# Fitting a nanobody to an archaeal TRASH domain

How can a binder grip a surface where acidic side chains, cysteines and small greasy patches lie side by side? Charges and backbone groups need polar partners, while nonpolar patches need a close fit. That was the problem posed by this site on a TRASH domain-containing protein from Archaea.

Target sequence: MTETLGLLVFEDENDVPKFTEDFNFTISREGYLTRDNEPIVCSCCNLVLKPKNLGAILPGSEVFYCADETCLADYVSEYLEK

Starting nanobody: QVQLVESGGGLVQAGGSLRLSCAVSGRNLDHSAVGWFRQAPGKEREFVATIWWDVDFTLYADSVKGRFTISRDTAKNMVFLQMNSLKIEDTALYYCAVAWRRPRGSFRDAESYDYWGQGTQVTVSS

The structures and every effect on binding came from a model's predictions, and none was measured. Numbering runs sequentially along each chain, without an antibody scheme. In each round, a script made swaps in the working design, the best nanobody so far.

## The CDR1 and CDR2 contacts

Round 1 tried p.Trp52Arg/p.Arg101Lys, a predicted loss. In CDR2, Trp52 had rested against the target's Pro39 and Val48, while Arg101 in CDR3 only grazed target Asn46. The variant could not be placed reliably. Putting a charge on a nonpolar patch may have hurt, though neither swap was tested alone.

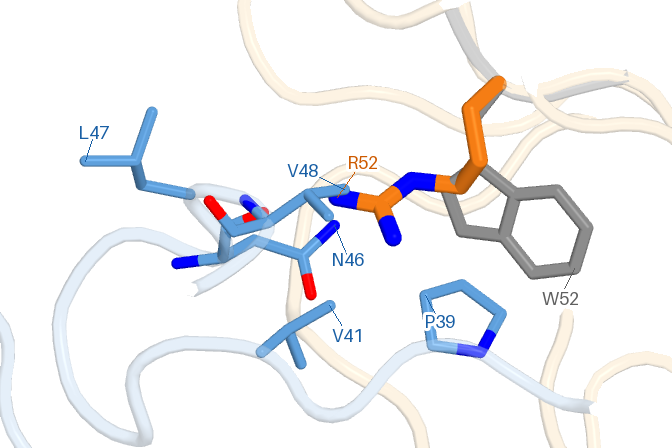
Here p.Trp52Arg is laid onto the earlier pose near target Pro39 and Val48, with the old side chain gray, the new one orange and target residues blue. Throughout, dashed lines are the polar contacts of just the one model drawn; some don't hold up in repeat predictions, and the text doesn't count them.

In round 2, p.Phe57Trp came out behind in the prediction. This CDR2 phenylalanine had covered the target's Tyr32, Thr34 and Pro39. Tryptophan offered a broader ring, but no dependable pose emerged to explain the result.

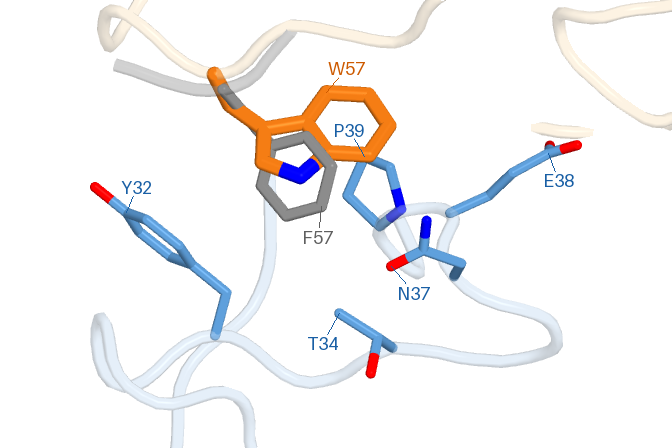
The p.Phe57Trp swap is overlaid on the earlier pose beside target Tyr32, Thr34 and Pro39.

Round 3 combined p.Phe57Trp/p.Leu59Ser, and computed binding went down. Besides enlarging the ring, it shortened a CDR2 leucine that had leaned on target Glu38. The pose was again uncertain.

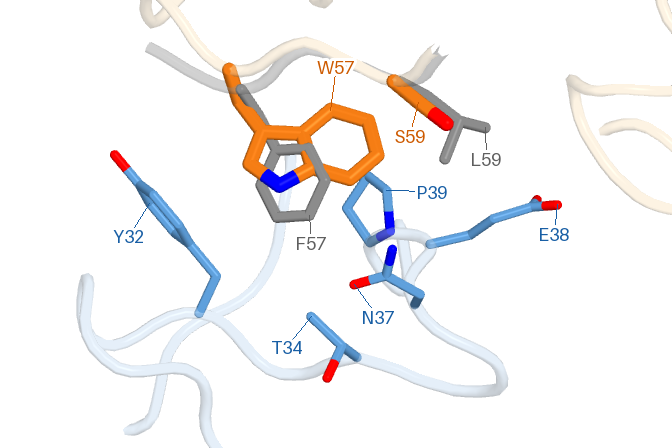
The p.Phe57Trp/p.Leu59Ser pair is overlaid on the earlier pose near target Tyr32, Glu38 and Pro39.

Round 4's p.His31Val was predicted to weaken binding. His31 in CDR1 had lain against target Asn46 and hydrogen-bonded to it through the backbone. Valine kept that backbone yet gave no trustworthy pose, suggesting that side-chain shape or polarity mattered too.

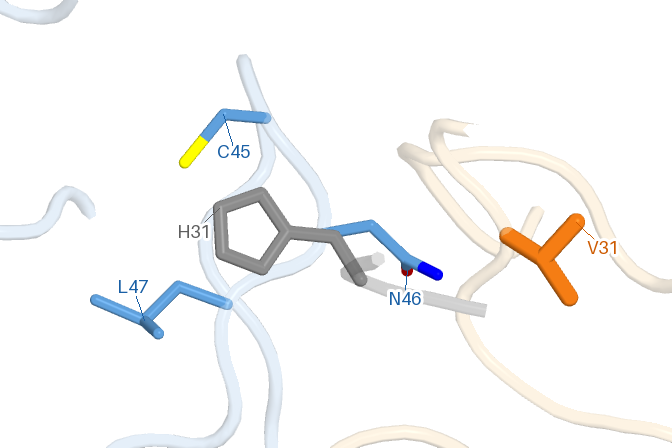
The p.His31Val swap is overlaid on the earlier pose by target Cys45, Asn46 and Leu47.

## CDR3 and its neighbours

Round 5 brought p.Asp54Ser/p.Val55Ile/p.Ser106Val/p.Arg108Lys, for a predicted loss. In CDR2, Asp54 had brushed target Leu47, and Val55 had sat on target Tyr32 and Val48. In CDR3, Ser106 had hydrogen-bonded to target Glu38, which Arg108 just reached. Losing the serine hydroxyl was one plausible cost, but the unresolved pose left the blame open.

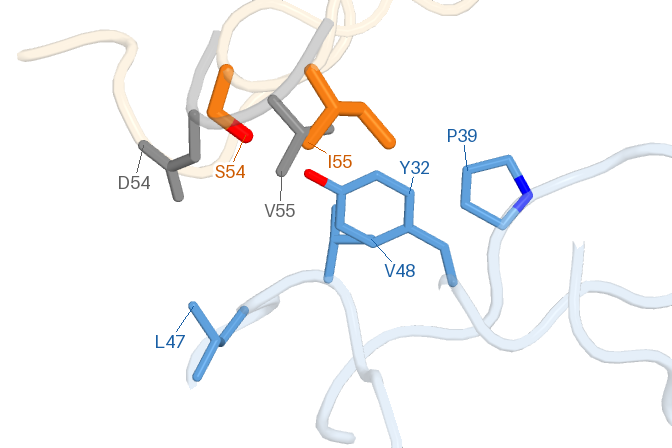
The p.Val55Ile/p.Asp54Ser swaps are shown near target Tyr32, Leu47 and Val48.

In round 6, p.Ser32Thr/p.Asp56Phe/p.Arg102Tyr/p.Ser106Asp was predicted to diminish binding. The binder's Ser32 and Asp56 had only skimmed target Asn46 and Tyr32, respectively. Arg102 had done more, lying across target Val41 and Ser43 and hydrogen-bonding to Asn46 and the Glu62 backbone. No reliable pose remained. A rigid ring may have fitted poorly there, and Asp106 may have repelled target Glu38.

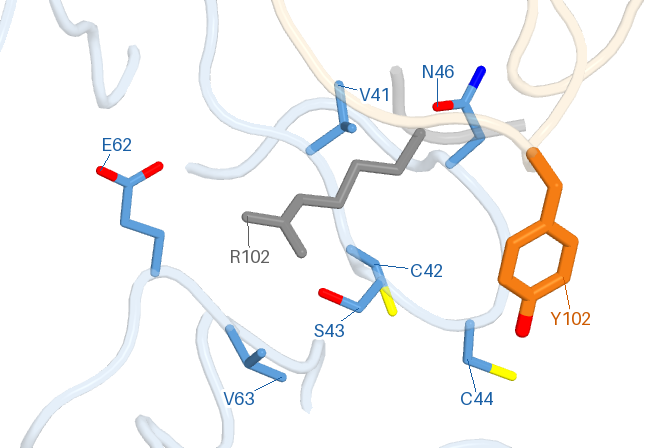
The p.Arg102Tyr swap is overlaid on the earlier pose among target Val41, Ser43, Asn46 and Glu62.

Round 7 tested p.Arg102Lys, which came out ahead in the prediction. Lysine kept the packing on target Val41 and Ser43 and the backbone bond to Asn46, but lost the bond to Glu62. The binder's His31 also settled against target Leu47. Perhaps the slimmer cation let the loops sit better. Lys102 entered the working design.

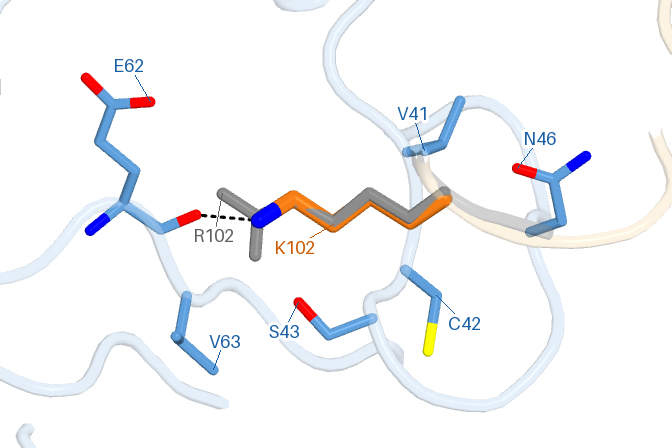
The p.Arg102Lys swap is shown with target Val41, Ser43, Asn46 and Glu62.

With p.Lys102Tyr/p.Arg108Tyr in round 8, computed binding went down sharply. Lys102 had lain on target Val41 and Ser43, and Arg108 by now formed a salt bridge with target Glu38. The variant had no convincing pose, possibly because neutral rings had replaced flexible cations facing an acidic protein.

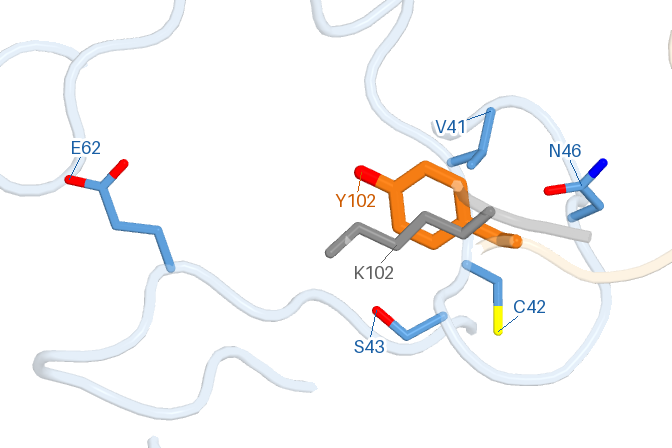
The p.Lys102Tyr swap is shown near target Val41, Ser43 and Asn46.

## Around the target's Tyr32, Pro39 and Asn46

Round 9 paired p.Val55Ile/p.Phe57Trp for a predicted gain, and both were kept. Ile55 retained valine's contacts with target Tyr32 and Val48. Trp57 held phenylalanine's patch, extended to target Ser28 and Asn37, and hydrogen-bonded to the Asn37 backbone. The binder's Trp52 shifted from target Val48 to Glu38. Since the same tryptophan had come out behind earlier, its value seemed to depend on Ile55, Lys102 or both.

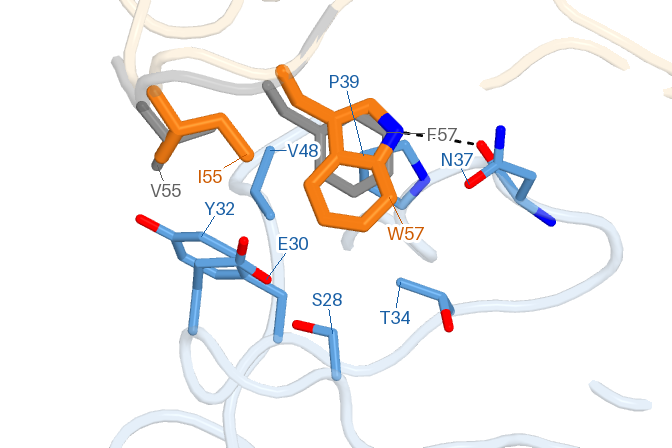
The p.Phe57Trp/p.Val55Ile pair is shown against target Ser28, Tyr32, Asn37, Pro39 and Val48.

Round 10's p.Asp54Ile/p.Leu59Ala produced a large predicted loss. Asp54 had made only glancing contact with target Leu47, while Leu59 had rested on target Glu38. The pose became uncertain, and these modest contacts did not account for so large a drop.

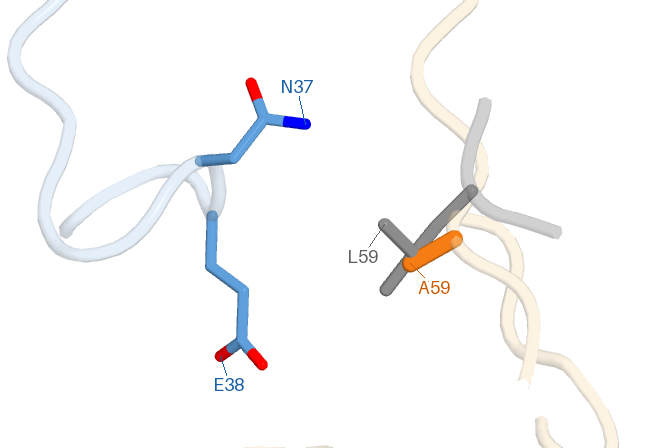
The p.Leu59Ala swap is shown beside target Asn37 and Glu38.

In round 11, p.Arg101Glu was predicted to weaken binding greatly. Arginine had merely grazed target Asn46, and glutamate found no stable partner. Neighbouring Lys102, however, abandoned target Val41, Ser43 and Asn46 for salt bridges with Asp74 and Glu78, while the binder's Pro103 moved onto Val41. The charge reversal apparently rearranged CDR3, and the new salt bridges did not compensate.

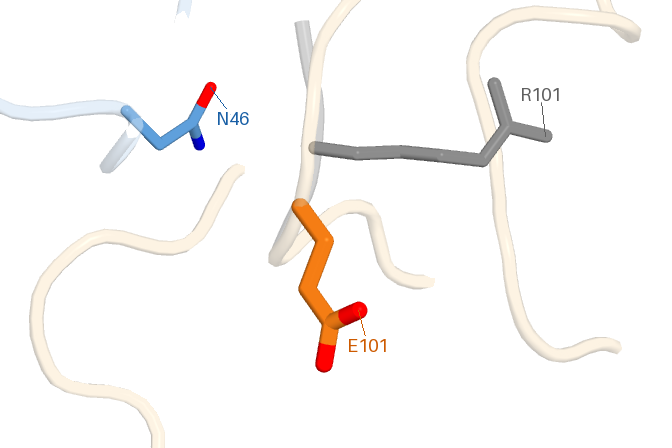
The p.Arg101Glu swap is shown near target Asn46.

Round 12 introduced p.Trp52His/p.Ser106Val, which came out far behind in the prediction. Trp52 had covered target Glu38 and Pro39, and Ser106 had hydrogen-bonded to Glu38. The variant could not be positioned with confidence. A smaller ring and a missing hydroxyl may each have loosened the hold on that loop.

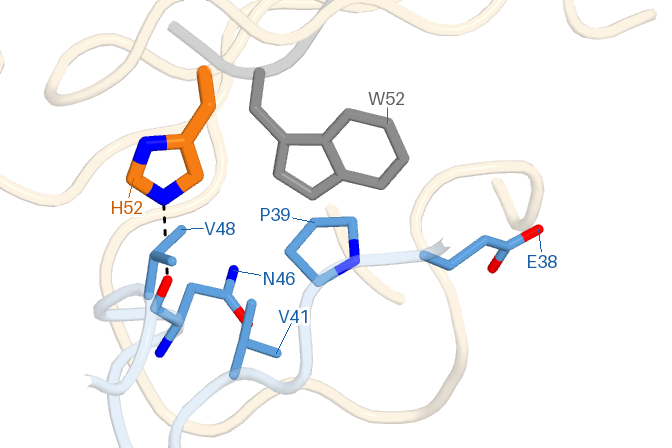
The p.Trp52His swap is shown by target Glu38, Pro39 and Val48.

## The core and rim of the interface

Round 13's p.Ser32Ala/p.Pro103Arg was predicted to boost binding, and both swaps were carried forward. In CDR1, Ala32 skimmed target Asn46 as serine had, while neither residue at CDR3 position 103 made lasting contact. The binder's Phe107 picked up packing on target Val41, as Leu59 eased off target Glu38 and Lys102 off Ser43. These shifts offered no clear explanation, though added charge or loop flexibility may have helped.

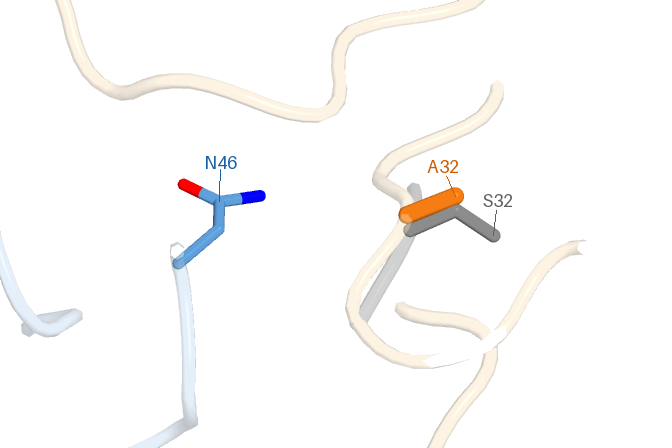
The p.Ser32Ala swap is shown next to target Asn46.

Round 14 made p.Ala32Val/p.Trp57Leu/p.Leu59Trp/p.Phe107Tyr, and computed binding fell steeply. The binder's Ala32 and Leu59 had been marginal contacts, but Trp57 had spanned the patch around target Tyr32, and Phe107 had packed against target Glu38 and Val41. No credible pose remained. Leucine lacked tryptophan's breadth and hydrogen-bonding ring nitrogen, although any of the swaps could have contributed.

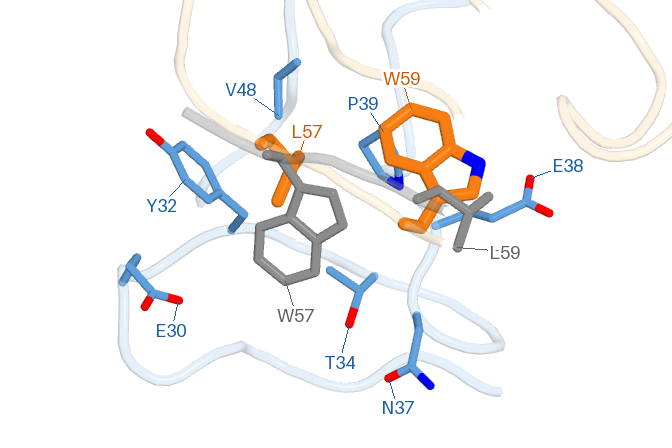
The p.Trp57Leu/p.Leu59Trp swaps are shown near target Tyr32, Asn37, Glu38 and Pro39.

In round 15, p.Val34Ile left predicted binding essentially unchanged. Neither side chain at this CDR1 position consistently reached the target, and the working design kept valine.

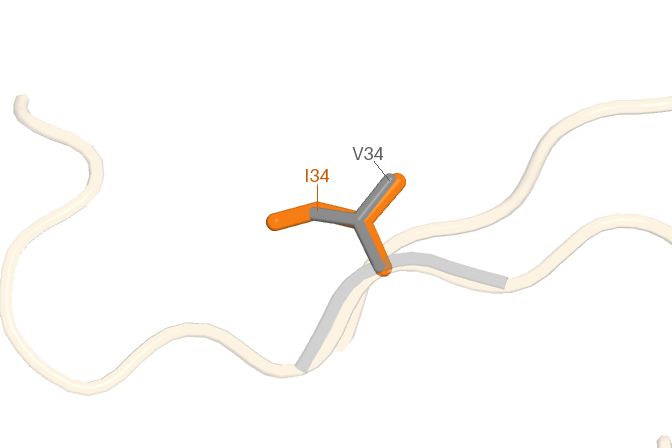
The p.Val34Ile swap is shown with no target residue close enough to draw.

Round 16 tried p.Val34Ile/p.Trp100Phe/p.Arg104Tyr/p.Ser112Val, which was predicted to strengthen binding and became the working design. Binder positions 34 and 112 stayed clear of the target, and Phe100 brushed target Cys45 and Asn46 as tryptophan had. Tyr104 packed against target Val63, where arginine had found no steady partner. The binder's His31 also reached target Cys45, and Arg101 engaged Cys44 and the Ser43 backbone. The new ring contact may have steadied CDR3, but its share could not be separated.

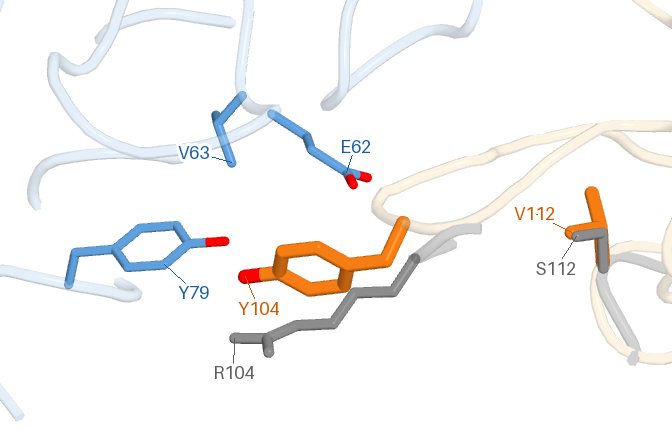
The p.Arg104Tyr/p.Ser112Val swaps are shown with target Glu62, Val63 and Tyr79.

Round 17's p.His31Gln/p.Ile55Thr/p.Trp57Tyr/p.Arg101Ser gave a large predicted loss. Gln31 let go of target Cys45, Thr55 of Pro39, and Tyr57 of Ser28 and Thr34. Arg101 had been bonding to the target's Ser43 and Cys44 backbone and forming salt bridges with Asp74 and Glu78, whereas serine only grazed Asn46. The binder's Gly105 also lost its bond to target Glu62. Renewed packing by Trp52 on target Val48 and Leu59 on Glu38 apparently could not offset these losses.

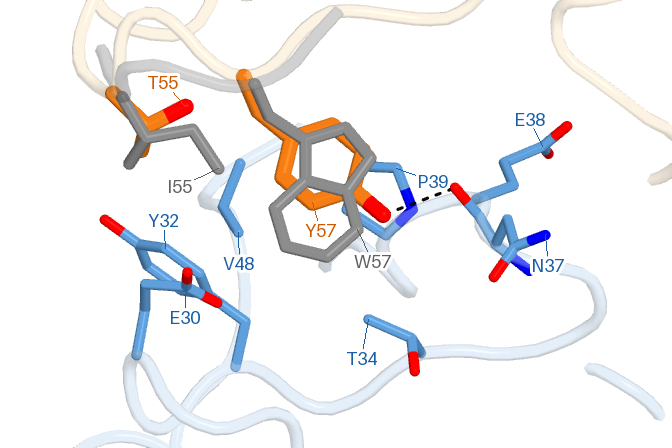
The p.Trp57Tyr/p.Ile55Thr swaps are shown against target Tyr32, Thr34, Asn37 and Pro39.

## What this target wants from a binder

The best design overall came from round 16. It had a confidently modelled interface and came out far ahead of the start in the prediction, carrying p.Ser32Ala/p.Val34Ile/p.Val55Ile/p.Phe57Trp/p.Trp100Phe/p.Arg102Lys/p.Pro103Arg/p.Arg104Tyr/p.Ser112Val.

Final nanobody: QVQLVESGGGLVQAGGSLRLSCAVSGRNLDHAAIGWFRQAPGKEREFVATIWWDIDWTLYADSVKGRFTISRDTAKNMVFLQMNSLKIEDTALYYCAVAFRKRYGSFRDAEVYDYWGQGTQVTVSS

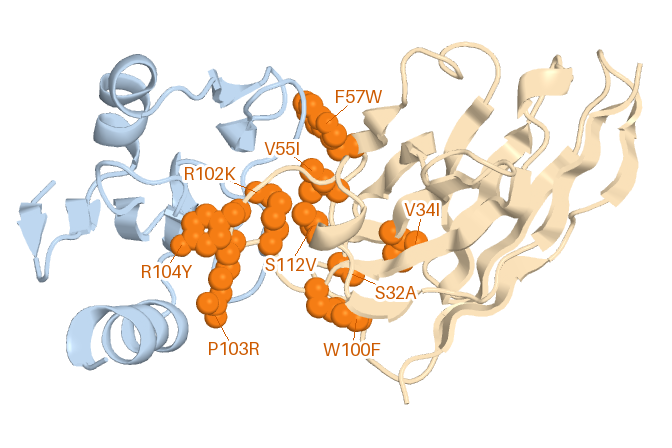
The whole final complex is shown with the target pale blue, the binder pale orange and the changed side chains as orange spheres.

The predictions favored broad, largely nonpolar side chains in CDR2: Trp52 on target Glu38 and Pro39, with Ile55 and Trp57 together over the Tyr32 patch. In CDR1, they favored His31 against target Cys45, Asn46 and Leu47.

In CDR3, they favored positive charge, with Arg101 reaching target Asp74 and Glu78, Arg103 reaching Glu78, and Arg108 pairing with Glu38. Slender Lys102 lay on target Val41 and bonded to Asn46 through its backbone. Ser106 offered a hydroxyl to target Glu38, while the rings of Phe107 and Tyr104 covered target Val41 and Val63, respectively.

The clearest swaps to avoid, each tested alone, were glutamate at binder position 101 and valine at 31. With less certainty, because other swaps came along, the predictions also disfavored replacing Trp52 or Ser106, putting tyrosine at 102, and shrinking Trp57 once Ile55 and Lys102 were in place.